Fitting an antibody to a charged site on an XRE-family regulator

A site crowded with arginine and lysine poses an awkward chemical problem. These side chains end in positive charges but have long hydrocarbon stems, so a binder can meet them with acids, neutral hydrogen bonds or nonpolar surfaces. Here they lay among acidic residues and leucines on a Negativicutes transcriptional regulator containing an XRE-family helix-turn-helix domain. Every structure and binding effect described below was predicted by computation, not measured.

Target: MRLKELRLRQNLNQKDIAKYINKTTQAYSLYERGERDPDSATLILLADFFDVSLDYLLGRTDQSKPTIPPVEKASGDLPQEALDRIEEFKDLMRLKYGKNQ

Starting antibody Fv: VH: EVQLQESGPSLVKPSQTLSLTCSVTGDSISRGNWSWIRKFPGNKLEYMGYIGHDGYTNYHPSLKSRISITRDTSKNQHYLQLSSVTTEDTATYYCANFDGDYWGEGTLVTVSA VL: DIVLTQSPATLSVTPGDSVSLSCRASQSVEENLHWYQQKSHESPRLLIKYATTLESGIPSRFSGSGSGTDFTLSINSVETEDFGMYFCQQQRLLPFTFGGGTKLEIK

Modelled complex:
Amino acid sequence: MRLKELRLRQNLNQKDIAKYINKTTQAYSLYERGERDPDSATLILLADFFDVSLDYLLGRTDQSKPTIPPVEKASGDLPQEALDRIEEFKDLMRLKYGKNQ
Amino acid sequence: EVQLQESGPSLVKPSQTLSLTCSVTGDSISRGNWSWIRKFPGNKLEYMGYIGHDGYTNYHPSLKSRISITRDTSKNQHYLQLSSVTTEDTATYYCANFDGDYWGEGTLVTVSA
Amino acid sequence: DIVLTQSPATLSVTPGDSVSLSCRASQSVEENLHWYQQKSHESPRLLIKYATTLESGIPSRFSGSGSGTDFTLSINSVETEDFGMYFCQQQRLLPFTFGGGTKLEIK
């Protein structure tokens, strides 16, 4: 699990992460050491905090976020209403995670 | 069992580049994070920096203009380059894993005219 | 950088004595404090990780205590193989830093 490296790369202390995941600093420290496994809800919060996929957090990939295939390839058989909702979701994600612009 | 071994020249002239190799056996360097540490005369230890499993590097701020840590995953080796050396860079150089539970034997590098 | 101050600089003891070595950090490192032993002509050997956790293969006469800024390495009944240098290291923040060391020598 890549908690220690992710924290150190962002120059964060353990207290800040513990606060975000609603755990004590000691509980977070045990996760980082590998002496205690976080539950699935805590893993999701950790992946959200560091803005990485669960697979990256767990060391299953070197890509911090999954590669998303082009929507046209995945949506070739979908009705127009579904395609419109996919585009709305993409726009929301760009607004939420795009550059500070 | 992970084992590390430093290699390179033991004598380097001032203004030249110090180049060392760390050879790793017992694990793939693409799965770990790997550090360079040096020990000066007088028993002072300095953490020089590391290279991560993904090629990310972080260097001690005092060395940032002169240091490069690189790797060759096909040879299972990582490398230290320190440019523009002076006699103050005379030290025993160690490679280690990031957490510090595996260390190489160390290699003394003397910087002398 | 986080500065680690070790004291005493030198500790002279007879085998069988029990001793304590101090490491003080310039700011809290929480539990991210590790202890190393280094004998002459050897590489550093990890003894204690995270202030209190004994590394596998290290004799139980070694123990660590403390958190935050004040840390202690204790050796119950020093053996002749224990003489050498002892360093603390913090891993709370990069760059990782080491203390100046304590030399444990025979009286």

The prefixes H: and L: mark the antibody's heavy and light chains, numbered sequentially along each, and unprefixed residues belong to the target. Initially, the heavy chain met R2, K4, E5, L8, R9 and D62, while the light chain met K4, R7, L8, Q14 and R33. Each trial was compared with the parent sequence, the best design up to that point.

Trial 1. Following L:E30M and L:F96I, the binder was predicted to bind far more weakly. L:E30 in CDR-L1 had only grazed Q14 and K15, whereas L:F96 in CDR-L3 had packed against L8. The variant had no reliable pose. Losing the ring or the negative charge could have mattered, but the two effects were not separated. Both mutations were dropped.

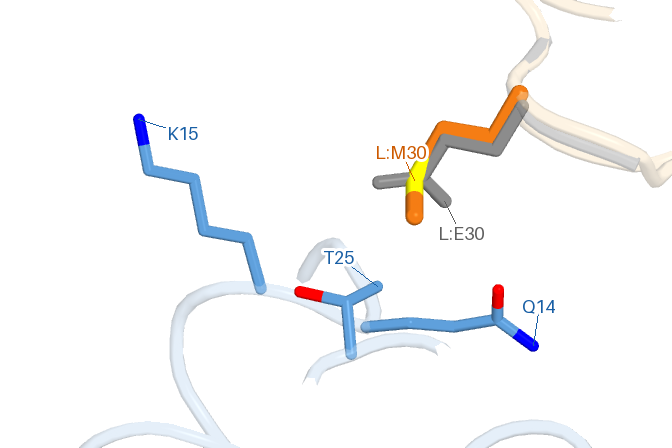
L:E30M near Q14, K15 and T25, overlaid on the parent's pose, with the old side chain gray, the new one orange and target residues blue. In every panel, a dashed line is a polar contact in that particular model; the text goes by what most predictions agree on, which may be fewer bonds.

Trial 2. H:Y56D seemed to diminish predicted affinity sharply. The CDR-H2 tyrosine had lain against R9, and with aspartate the complex could not be modelled convincingly. An acid might look a natural partner for arginine, but this one probably could not replace the broad surface of a ring. Tyrosine stayed.

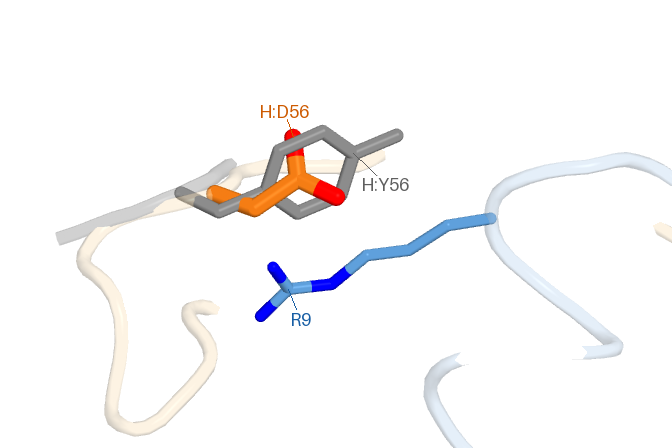
H:Y56D beside R9, overlaid on the parent's pose.

Trial 3. In silico, L:Y50T lowered affinity for the target. Both residues packed against R33 from CDR-L2, so the contact itself survived. Threonine presumably covered less of the arginine, and it had no aromatic face to offer the flat guanidinium group. The mutation was discarded.

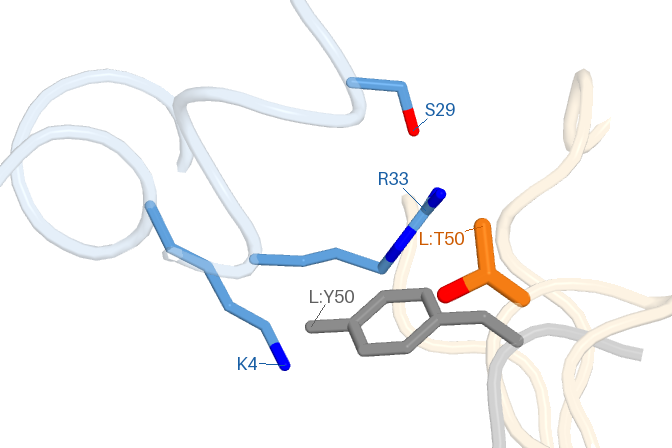
L:Y50T with K4, S29 and R33.

Trial 4. The binder with H:N33R was a far weaker predicted hit than the parent sequence. The CDR-H1 asparagine had hydrogen-bonded to E5, and the variant found no dependable placement. Arginine could in principle pair with E5, but it may have been too long, or unwelcome near the target's own positive charges. Asparagine was retained.

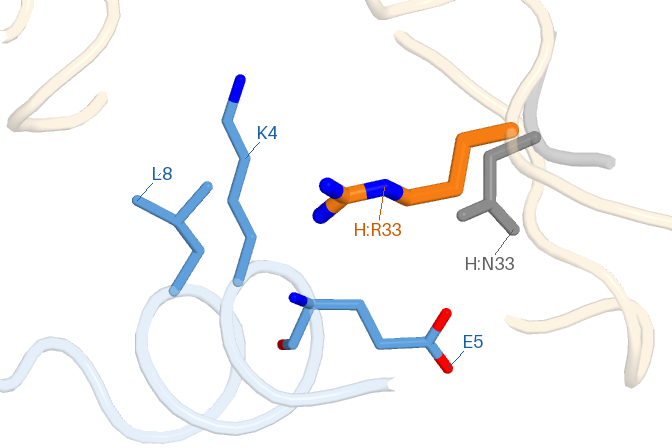
H:N33R with K4, E5 and L8, overlaid on the parent's pose.

Trial 5. With L:E31D and L:R92Y, predicted binding got much better. In CDR-L1, the shorter acid kept the salt bridge to R33 and added a hydrogen bond to S29. In CDR-L3, tyrosine preserved the backbone hydrogen bond to R7, packed against N13 and Q14, and hydrogen-bonded to the Q14 backbone. It also removed a positive charge facing a basic site. Either mutation or both could have supplied the gain, and the pair entered the parent sequence.

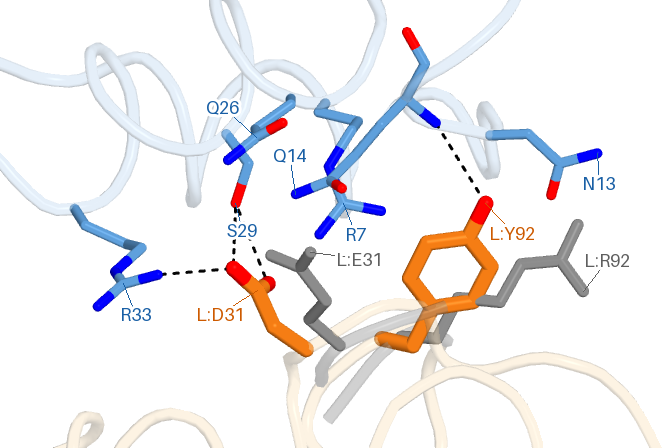
L:R92Y and L:E31D with R7, N13, Q14, Q26, S29 and R33.

Trial 6. Following H:N33H, the binder was expected to bind about as strongly as before. Histidine packed against E5 in place of asparagine's hydrogen bond. Nearby, H:H53 exchanged packing on R2 for a hydrogen bond and lost its bond to D62. H:D54 came close to the like-charged E5, H:D99 lost its salt bridge to K4, and L:Y92 gained packing on R7. These shifts apparently balanced, and the parent was unchanged.

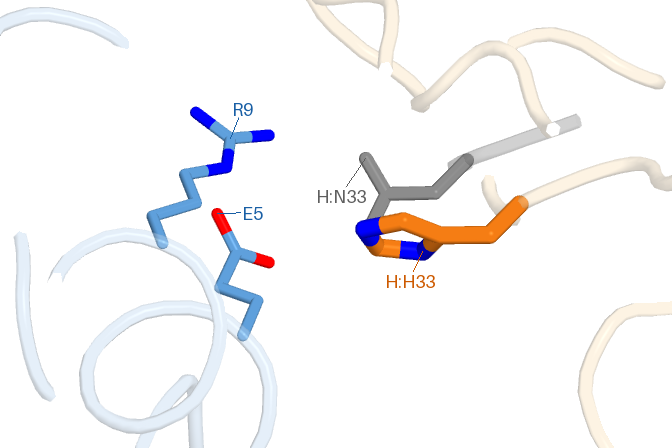
H:N33H with E5 and R9.

Trial 7. L:T53I seemed to leave predicted affinity intact. The CDR-L2 threonine had hydrogen-bonded to R33, while isoleucine merely brushed R33 and E35. That bond was probably worth little, perhaps because R33 already had partners in L:D31 and L:Y50. The mutation was not adopted.

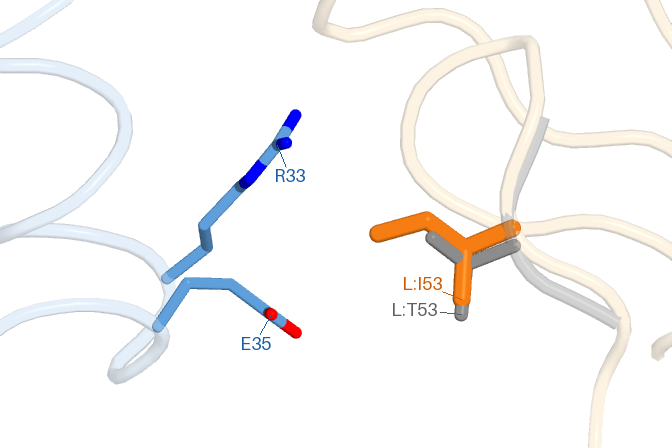
L:T53I with R33 and E35.

Trial 8. In silico, L:F96W did not appreciably alter affinity. Tryptophan kept phenylalanine's packing on L8 and extended it to K4. Elsewhere, H:H53 gained a hydrogen bond to R2, H:D54 gained one to the target's Y56, and H:F98 packed against E5. There was apparently room for a larger ring, but the added contacts brought no clear benefit, so phenylalanine remained.

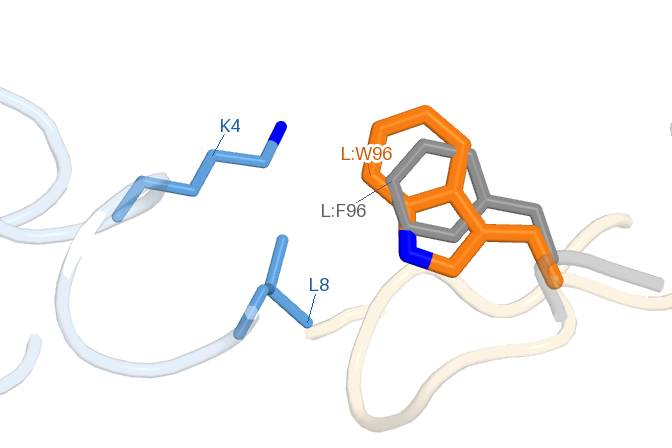
L:F96W with K4 and L8.

Trial 9. The binder carrying H:D54V and L:T53A was a much weaker predicted hit than its parent. Valine removed the CDR-H2 acid that had formed a salt bridge with R9, alanine removed the hydroxyl that had bonded to R33, and no credible pose emerged. Since L:T53I had been tolerated, the lost acid was the likelier cause, although neither mutation was tested alone. Both were rejected.

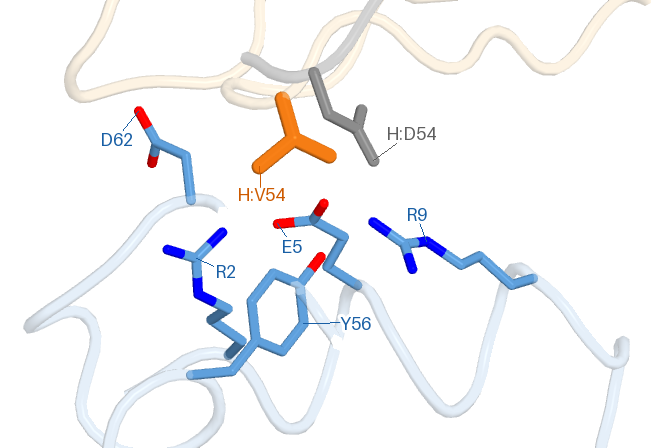
H:D54V with the target's R2, E5, R9, Y56 and D62.

Trial 10. With H:Y56E, modelled binding got far worse. Glutamate still packed against R9, as tyrosine had, but formed no salt bridge with it. In CDR-H3, H:F98 lost its packing on L8 and H:D99 its salt bridge to K4. Two acids had now fared badly here, suggesting that the ring helped seat the heavy chain in a way that negative charge could not. Tyrosine was kept.

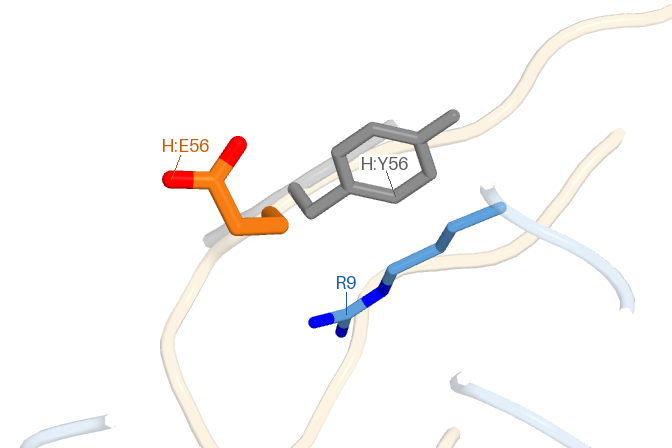
H:Y56E beside R9.

Trial 11. Following H:F98L, the binder was predicted to bind more strongly. The CDR-H3 phenylalanine had packed against K4 and L8, yet leucine made no lasting contact with the target. L:Y92 gained packing on R7, and H:H53 traded its R2 packing and D62 bond for a hydrogen bond to R2. H:N33 lost its bond to E5, which H:D54 now approached. These contacts did not explain the gain, though a smaller side chain may have eased crowding. H:F98L joined the parent sequence.

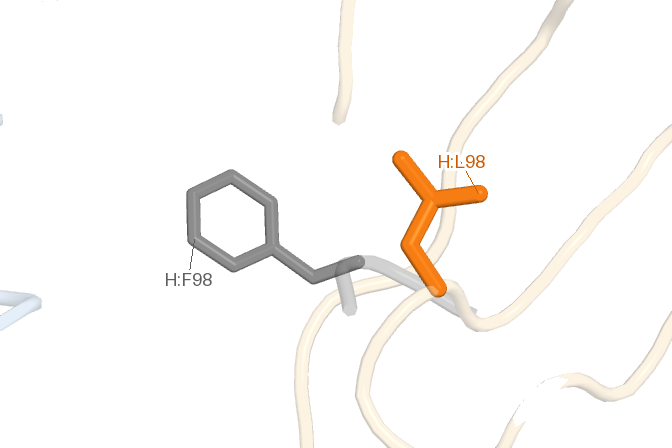
H:F98L, with the old binder overlaid on the new pose and no target residue near enough to draw.

Trial 12. H:N33H, on this new parent, seemed to leave predicted affinity where it was. Asparagine now only skimmed E5 and R9, whereas histidine both hydrogen-bonded to E5 and packed against it. Restoring that contact brought no evident advantage, so a bond from this position probably contributed little. Asparagine stayed.

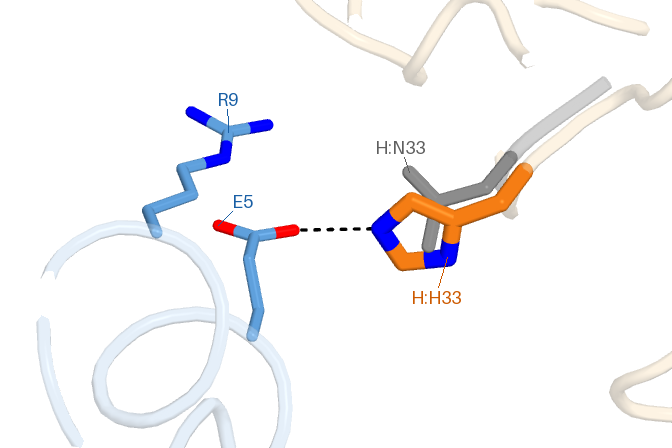
H:N33H in the H:F98L background, with E5 and R9.

Trial 13. In silico, L:D31N reduced affinity. Aspartate had held S29 by a hydrogen bond and R33 by a salt bridge, but asparagine hardly reached either, and neighbouring L:E30 lost its packing on T25. Because the two side chains are nearly the same size, the negative charge was the likely anchor. Aspartate was retained.

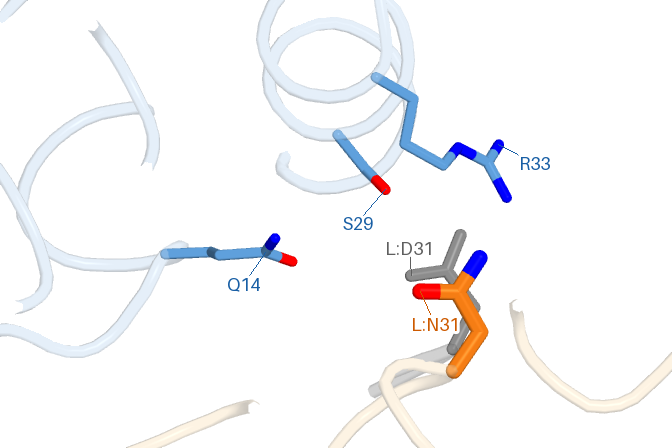
L:D31N with Q14, S29 and R33.

Trial 14. The binder with L:Q91D was a stronger predicted hit than the parent sequence. The CDR-L3 glutamine had hydrogen-bonded to K4, while aspartate packed against that lysine and formed a salt bridge with it. L:N32 also gained a hydrogen bond to K4, although L:E30 lost its T25 packing. The shorter length or the new charge could have improved the fit around the lysine. The mutation was carried forward.

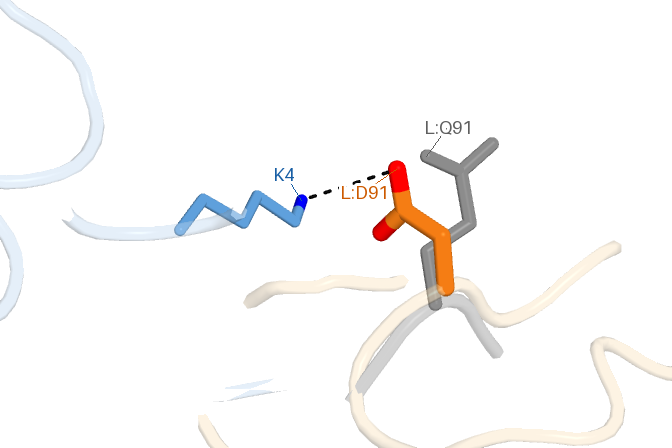
L:Q91D beside K4.

Trial 15. With L:D91N, predicted binding stayed about where it was. Asparagine replaced the salt bridge and packing with hydrogen bonds to K4, one involving backbone, while H:H53 lost its packing on E5. Charge therefore seemed dispensable here, and the earlier gain over glutamine more plausibly came from a shorter polar side chain. The parent kept aspartate.

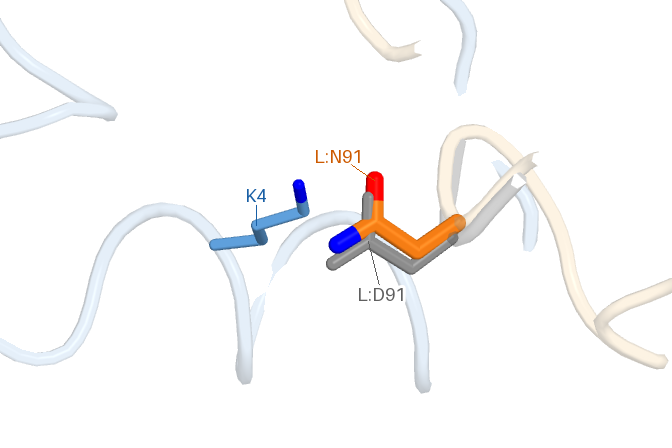
L:D91N beside K4.

The best design came from trial 14 and carried L:E31D, L:R92Y, H:F98L and L:Q91D. It was predicted to bind far better than the starting antibody, with a confidently modelled interface.

Final design: VH: EVQLQESGPSLVKPSQTLSLTCSVTGDSISRGNWSWIRKFPGNKLEYMGYIGHDGYTNYHPSLKSRISITRDTSKNQHYLQLSSVTTEDTATYYCANLDGDYWGEGTLVTVSA VL: DIVLTQSPATLSVTPGDSVSLSCRASQSVEDNLHWYQQKSHESPRLLIKYATTLESGIPSRFSGSGSGTDFTLSINSVETEDFGMYFCQQDYLLPFTFGGGTKLEIK

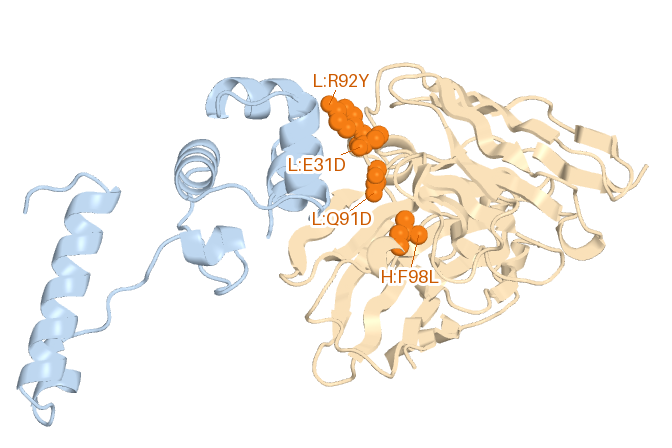
The final complex, with the target pale blue, the binder pale orange and side chains that differ from the start as orange spheres.

The predictions favored a different treatment for each of the target's positive charges. R33 was best met by an acid at L:31, with aspartate also reaching S29, and by a ring at L:50. R9 was served by the ring of H:Y56 and probably by the acid of H:D54. K4 suited a short polar residue at L:91, either aspartate or asparagine, supported by L:N32. Around these, L:Y92 covered R7, N13 and Q14, H:H53 bonded to R2 and E5, and L:L94 and L:F96 packed against L8. Phenylalanine and tryptophan served equally at L:96, while leucine was preferred to phenylalanine at H:98.

The predictions argued against acids at H:56, threonine at L:50, a neutral amide at L:31 and arginine at H:33. They also disfavored the pairs L:E30M with L:F96I and H:D54V with L:T53A. Overall, they favored aromatic surfaces and a few well-placed short polar or acidic side chains over simply adding negative charge or more contacts.